Designing a nanobody against the immunity protein Imm1

The target is the immunity protein Imm1 from Saccharopolyspora, possibly a single domain of it. The site considered here consists of β-strands and neighbouring loops, with a mixture of aromatic, polar and acidic side chains. The binder is a 121-residue nanobody whose three variable loops are called CDR1, CDR2 and CDR3.

Target sequence: MTLTHEEPGIYGREVLDLTLIDIDDAIDQIRMTDQRRRNPNAGIAWFVQFGAEASEGLVLGIRGEVGALQWFTPTELLKPANGRNQDDVDYFTGPTGDHCPMSSELPSAEVLGVLREFASTRSKPTGLEWVPEA

Starting nanobody: QVQLVESGGGLVQAGGSLRLSCAASGYIDSIYSMGWFRQAPGKEREGVAAMTIGTEETLYADSVKGRFTISRDKGKNTVYLQMDSLKPEDTATYYCAALTPQDGTFATRHWGQGTQVTVSS

A model of the two together, with the target as the first chain:
Amino acid sequence: MTLTHEEPGIYGREVLDLTLIDIDDAIDQIRMTDQRRRNPNAGIAWFVQFGAEASEGLVLGIRGEVGALQWFTPTELLKPANGRNQDDVDYFTGPTGDHCPMSSELPSAEVLGVLREFASTRSKPTGLEWVPEA
Amino acid sequence: QVQLVESGGGLVQAGGSLRLSCAASGYIDSIYSMGWFRQAPGKEREGVAAMTIGTEETLYADSVKGRFTISRDKGKNTVYLQMDSLKPEDTATYYCAALTPQDGTFATRHWGQGTQVTVSS
């Protein structure tokens, strides 16, 4: 398997700071980046936050018709309760890839819906059931 | 990778105090938050207190608010848990934890080895 660099920049995670980018522009960027994906068997992940020093955040990945979600605070590390992936699946941010947690993937429309809720409420999304990562 | 070393556990009478320490080393620039969890026998591990490293915002479990204080030594990568007015129900193994978002992919939590706190009546 060839690792590919899916975004400009050499190091560090892909961050969407919703204090700096409108939610519709963020979703357009996510979808455009997904469409340009060079490795069809892997996804592209984003760290979504409000401001540079946010105390909580959403990790969101997209690979075509599915995507992955993770929610964290200083005390929580959560994944969707009803995620569907049973195989190891890589998500990349720049040159870095990592396996998504087991059972963390949902249909991409649902993943983007969760992102829109987060953008609107600035709080842990409620449109899904969360469980702790084991 | 991040290594966490706890110290300060022990046996104490109800109403007493203990101070736990956790020193972080290794790839510490990636640490987003540090905190303390505890696990009593037969129970799930639960969060006790946490602090974000950048903003030093703190969070506490309701059961320990007003009795426990998390703090940080800014000259070192060490966090402390001051535990006052201890109760027998605080008896547990206490674990230090660090949360590290891995370069924008998925966050990972690292754990120390744990230190036993026993509060006798």
């Amino acid at each position: 398997m060839t690792l590919t660099h899916e975004e400009p920049g050499i190091y560090g995670r892909e961050v969407l700071d919703l204090t700096l980018i409108d939610i519709d522009d963020a979703i357009d960027q996510i979808r455009m980046t997904d469409q340009r994906r060079r490795n069809p068997n892997a996804g592209i992940a984003w760290f979504v936050q409000f401001g540079a020093e946010a105390s909580e955040g959403l990790v969101l990945g997209i690979r075509g018709e599915v995507g992955a979600l993770q929610w964290f605070t200083p005390t929580e590390l959560l994944k969707p309760a009803n995620g569907r992936n049973q195989d190891d699946v890589d998500y990349f941010t720049g040159p870095t890839g990592d396996h998504c947690p087991m059972s963390s993937e949902l249909p991409s429309a649902e993943v983007l819906g969760v992102l829109r809720e987060f953008a609107s409420t600035r709080s842990k999304p409620t449109g899904l059931e969360w469980v702790p990562e084991a | 990778q991040v290594q966490l070393v706890e110290s300060g556990g022990g046996l104490v009478q109800a109403g007493g105090s203990l101070r736990l320490s956790c020193a972080a080393s290794g790839y510490i620039d990636s640490i987003y938050s540090m905190g303390w969890f505890r696990q009593a026998p037969g129970k799930e591990r639960e969060g006790v207190a946490a602090m974000t490293i950048g903003t030093e915002e703190t969070l506490y479990a309701d059961s320990v608010k007003g009795r426990f204080t998390i703090s940080r030594d800014k000259g070192k990568n060490t966090v402390y848990l001051q535990m006052d007015s201890l109760k027998p129900e605080d008896t547990a193994t206490y674990y230090c934890a660090a949360l590290t978002p891995q370069d924008g992919t998925f966050a990972t939590r690292h754990w120390g080895q744990g230190t036993q706190v026993t509060v006798s009546s």

Residues are numbered sequentially along each chain, without an antibody numbering scheme. All structures and shifts in binding come from computation, not from experiment. Each round is compared with the parent sequence, the best design up to that point. The starting nanobody cannot be placed reliably on the target.

1. The change Q102G removes a side chain from the binder's CDR3, and predicted affinity falls. Neither version settles into a dependable pose, so there are no contacts to explain the result. The parent sequence stays as it is.

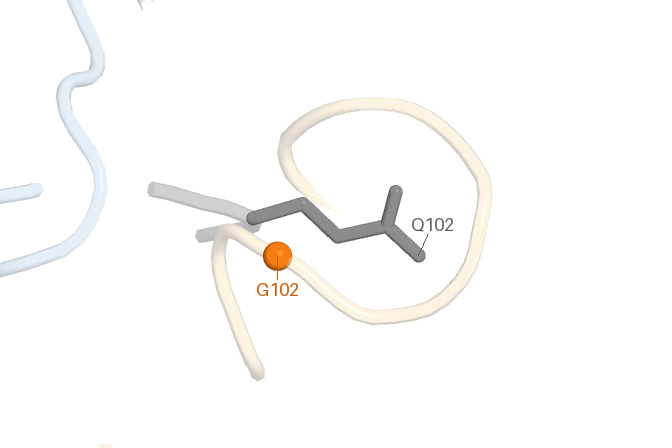
Q102G, with the old binder overlaid on the new pose and no target residue near enough to draw; close-ups show old side chains in gray, new ones in orange and target residues in blue. These views use one predicted model apiece and draw its polar contacts as dashes; the text counts only contacts that most of the models share.

2. With S33Q in CDR1 and F106L in CDR3, computed binding goes down. One change lengthens a small polar residue, and the other replaces an aromatic ring with a branched chain. The binder's position remains uncertain and the two effects cannot be separated. Both are dropped.

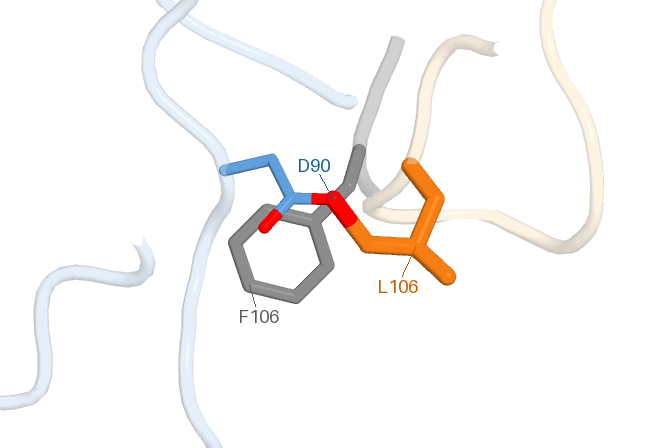
F106L near target D90, with the old binder overlaid on the new pose.

3. Under F106Q in CDR3, predicted affinity falls. There is still no trustworthy pose, although the result suggests that a polar amide is a poor substitute for the hydrophobic ring. The binder keeps F106.

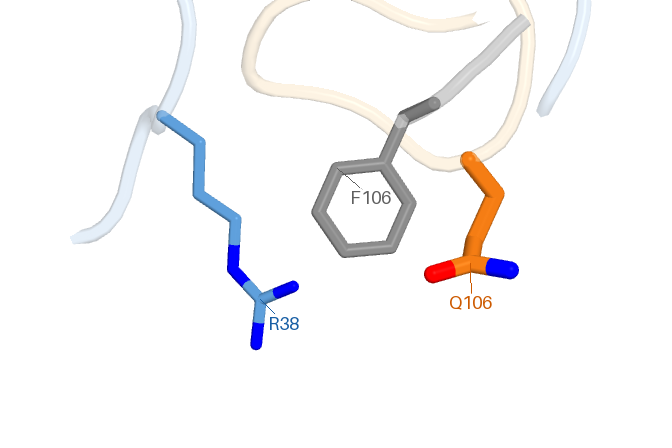
F106Q near target R38, with the old binder overlaid on the new pose.

4. L59V in CDR2 leaves computed binding about level. The shorter valine rests against target T75, where the parent sequence offers no reliable contacts for comparison. That contact brings no clear advantage, and L59 is retained.

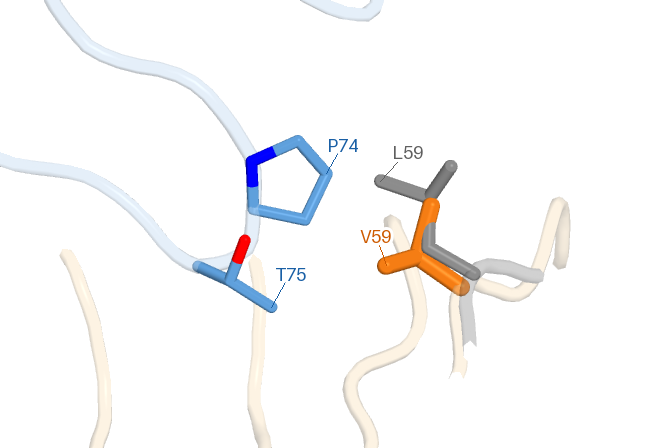
L59V beside target P74 and T75.

5. A107H is made in CDR3, and predicted affinity rises sharply. The binder now has a defined pose, in which H107 lies against target F47 and F72 and its backbone hydrogen-bonds to target Q70. The imidazole ring probably covers aromatic surface that alanine's methyl group cannot reach, helping to anchor the loop. This design becomes the parent sequence.

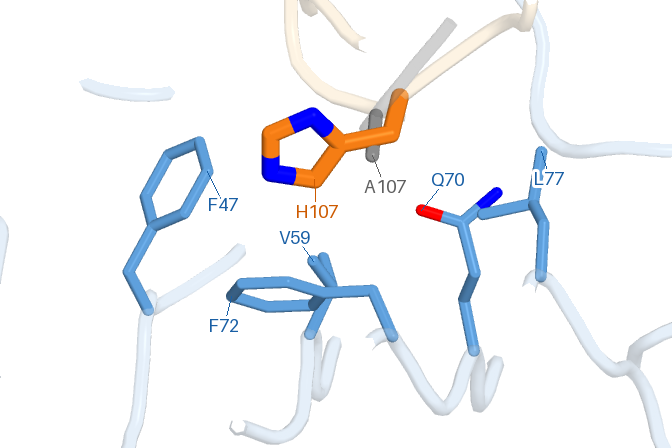
A107H among target F47, V59, Q70, F72 and L77.

6. When S33R in CDR1 is combined with T105S in CDR3, computed binding goes down steeply. In the parent sequence, S33 touches target P74 and hydrogen-bonds to its backbone. Binder T105 sits against target Y91 and T93, with hydrogen bonds to the Y91 backbone and to D98. The variant loses its defined pose. Arginine may be too long for the space at P74, but this round alone cannot assign the loss. Neither change is kept.

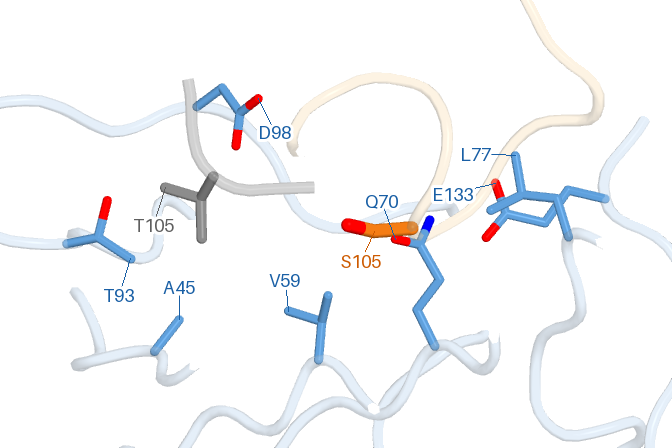
T105S, with the variant overlaid on the earlier pose and target residues including Q70, T93 and D98.

7. Predicted affinity falls a long way with P101L in CDR3. Binder P101 rests on target F47, whereas the leucine variant has no settled placement. Since leucine is also hydrophobic, what is missing may be proline's compact shape or its restraint on the loop backbone. P101 stays.

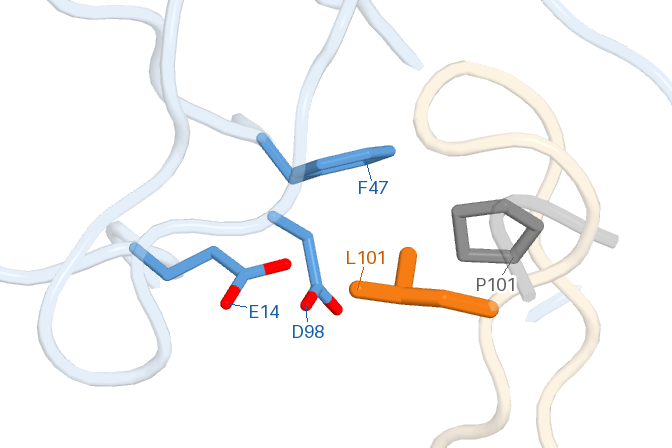
P101L with target E14, F47 and D98.

8. T105S alone, in CDR3, makes little difference to computed binding. Serine preserves the contacts with target Y91 and T93, the hydrogen bond to the Y91 backbone and its own backbone bond to D98. It trades the side-chain bond to D98 for one to the T93 backbone. Threonine's methyl group thus seems dispensable, which points to S33R as the likely cause of the loss in round 6. The parent sequence is unaltered.

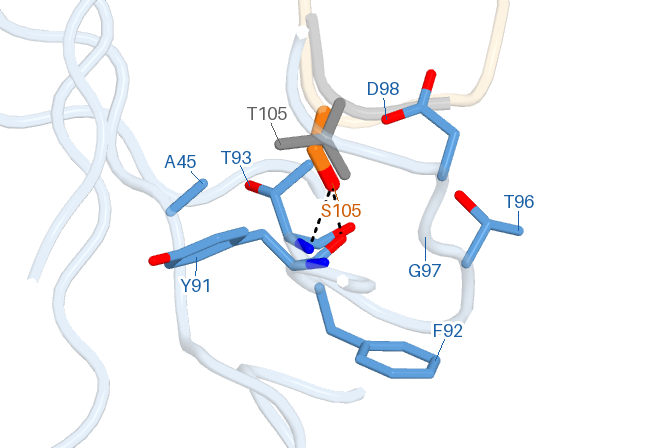
T105S beside target Y91, F92, T93 and D98.

9. Y32T in CDR1 and F106I in CDR3 are made together, and predicted affinity falls heavily. In the parent sequence, Y32 lies on target F72 and P74 and hydrogen-bonds to the backbone of A54 and S55. Binder F106 nestles among target V59, A68, Q70, Y91, H99, C100 and P101. The variant cannot be positioned with confidence. Smaller, β-branched side chains plausibly fail to fill the space of these rings, though either change could be responsible. Both are discarded.

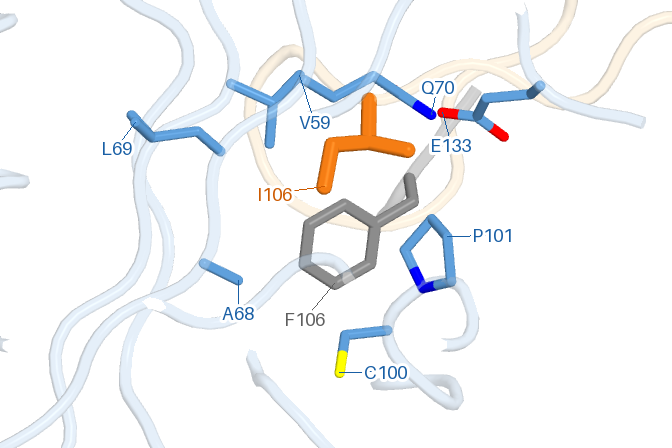
F106I, with the variant overlaid on the earlier pose and target residues including V59, A68, Q70 and P101.

10. After T105F in CDR3, computed binding goes far down. No dependable pose remains. Phenylalanine lacks the hydroxyl with which both threonine and serine bond to the backbone of target Y91, and its ring probably crowds that strand. T105 is retained.

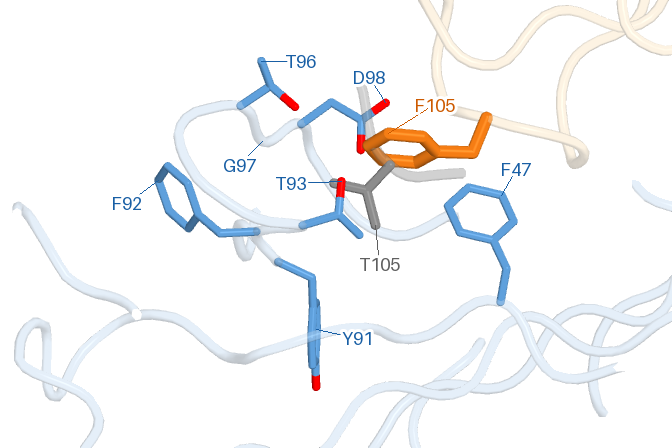
T105F, with the variant overlaid on the earlier pose near target Y91, T93 and D98.

11. For A50I in CDR2, the result is a large fall in predicted affinity. Binder A50 touches target P74, and with isoleucine the placement becomes uncertain. The fit around that proline is probably too close to admit a larger side chain, even a hydrophobic one. The change is rejected.

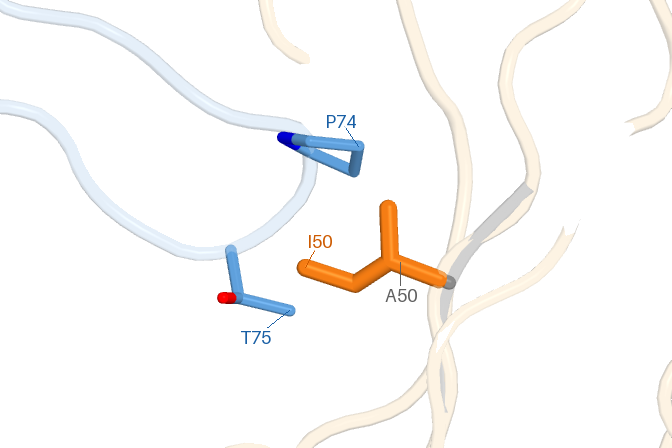
A50I, with the variant overlaid on the earlier pose beside target P74 and T75.

12. Pairing T55K in CDR2 with F106K in CDR3 sends computed binding down sharply. Binder T55 lies against target E53, where a lysine might seem welcome, but the variant has no reliable pose. Putting a charge into the largely nonpolar pocket around binder F106 is a plausible cause, although neither change is tested alone. The parent sequence stands.

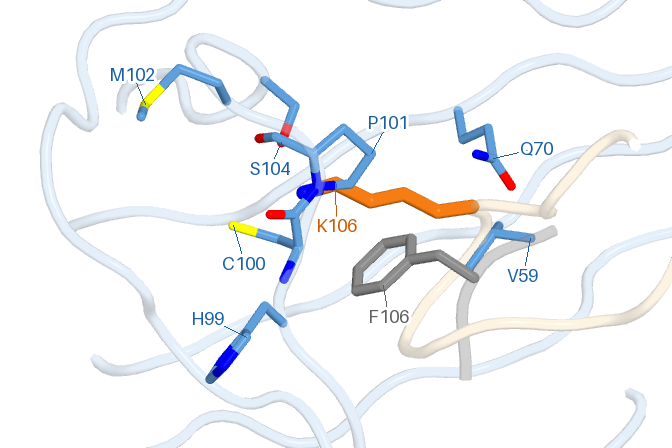
F106K, with the variant overlaid on the earlier pose and target residues including V59, Q70, H99 and P101.

13. With D103G and T105S, both in CDR3, predicted affinity rises. The backbone of D103 hydrogen-bonds to target T96, while G103 only grazes T93 and T96. S105 holds on to target Y91, but the contacts from this position to T93 and D98 fade, as does the backbone bond from binder F106 to D98. These losses do not explain the gain. Because T105S alone is neutral, D103G probably drives it, perhaps by removing a negative charge near target D98 or by easing the loop's turn. Both changes enter the parent sequence.

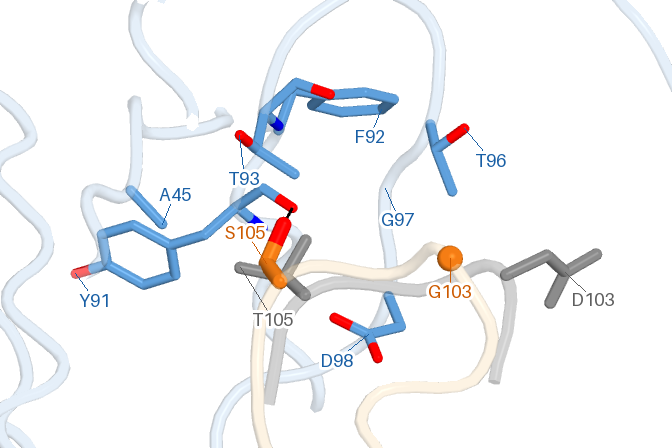
T105S and D103G with target residues including Y91, T93, T96 and D98.

14. Y32F removes a hydroxyl from CDR1, and computed binding goes up. Tyrosine touches target F72 and hydrogen-bonds to the backbone of A54, S55 and E56. Phenylalanine gives up those bonds and lies against S55, F72 and T73. Elsewhere, binder L99 gains contact with target P74, and binder H107 with target L77. The plain ring may let the binder seat more closely, outweighing the lost bonds. The change is carried forward.

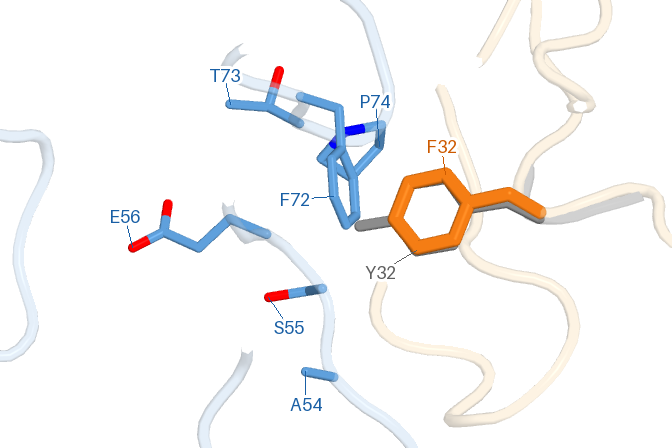
Y32F among target A54, S55, E56, F72, T73 and P74.

15. Q102G and G104R are introduced in CDR3, and predicted affinity falls steeply. Q102 has no persistent target contact, and G102 merely brushes target R13 and D98. Binder G104 lies lightly against target F47, T93, T96 and D98, whereas R104 skims D88, H99, C100 and P101. New hydrogen bonds join binder S105 to target E133 and binder H107 to target Q70. However, S105 loses its bond to the Y91 backbone, and binder L59 and L99 leave target P74. Arginine may push the loop out of place, but Q102G is also unfavorable in round 1, so neither can be singled out. Both are dropped.

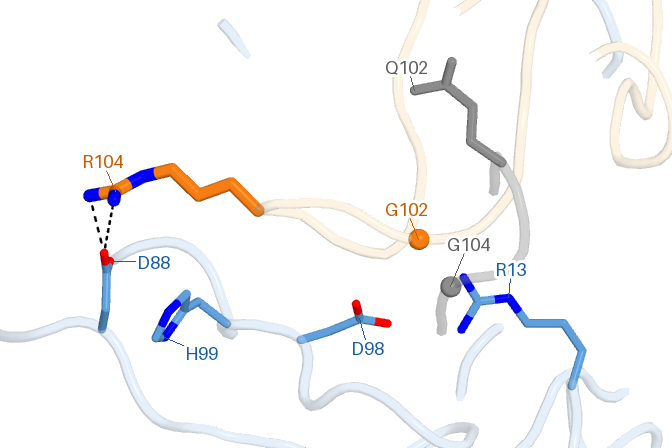
G104R and Q102G near target R13, D88, D98 and H99, with the old binder overlaid on the new pose.

The best design is that of round 14, carrying Y32F, D103G, T105S and A107H. Its predicted binding is far stronger than that of the starting nanobody, and its interface is modelled with moderate confidence.

Final nanobody: QVQLVESGGGLVQAGGSLRLSCAASGYIDSIFSMGWFRQAPGKEREGVAAMTIGTEETLYADSVKGRFTISRDKGKNTVYLQMDSLKPEDTATYYCAALTPQGGSFHTRHWGQGTQVTVSS

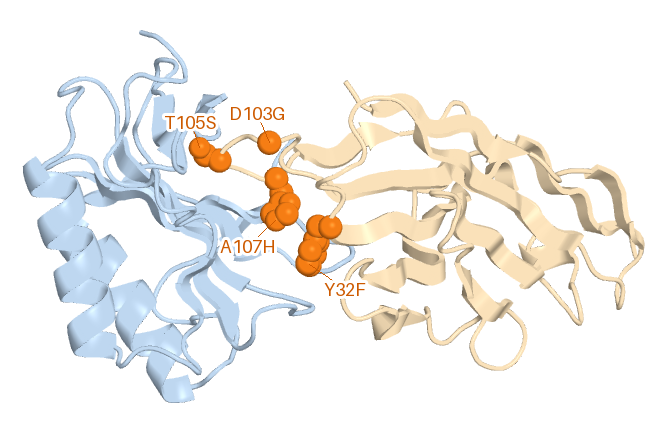
The final complex, with the target in pale blue, the binder in pale orange and side chains that differ from the start as orange spheres.

The predictions favor a binder whose CDR3 sets rings against the target's strands: H107 on target F47, F72 and L77, P101 on target F47, and F106 in the pocket lined by target V59, A68 and Y91. Binder position 105 suits a small hydroxyl-bearing residue that bonds to the Y91 backbone, and glycine appears preferable to aspartate at 103. At the target loop spanning T73 to T75, the models favor phenylalanine over tyrosine at binder position 32, with small residues at 33 and 50 and leucines at 59 and 99 surrounding target P74. They argue against added bulk at binder positions 50 and 105 and against leucine at 101. With less certainty, they also discourage long side chains at 33 and 104, glycine at 102 and loss of the aromatic ring at 32 or 106.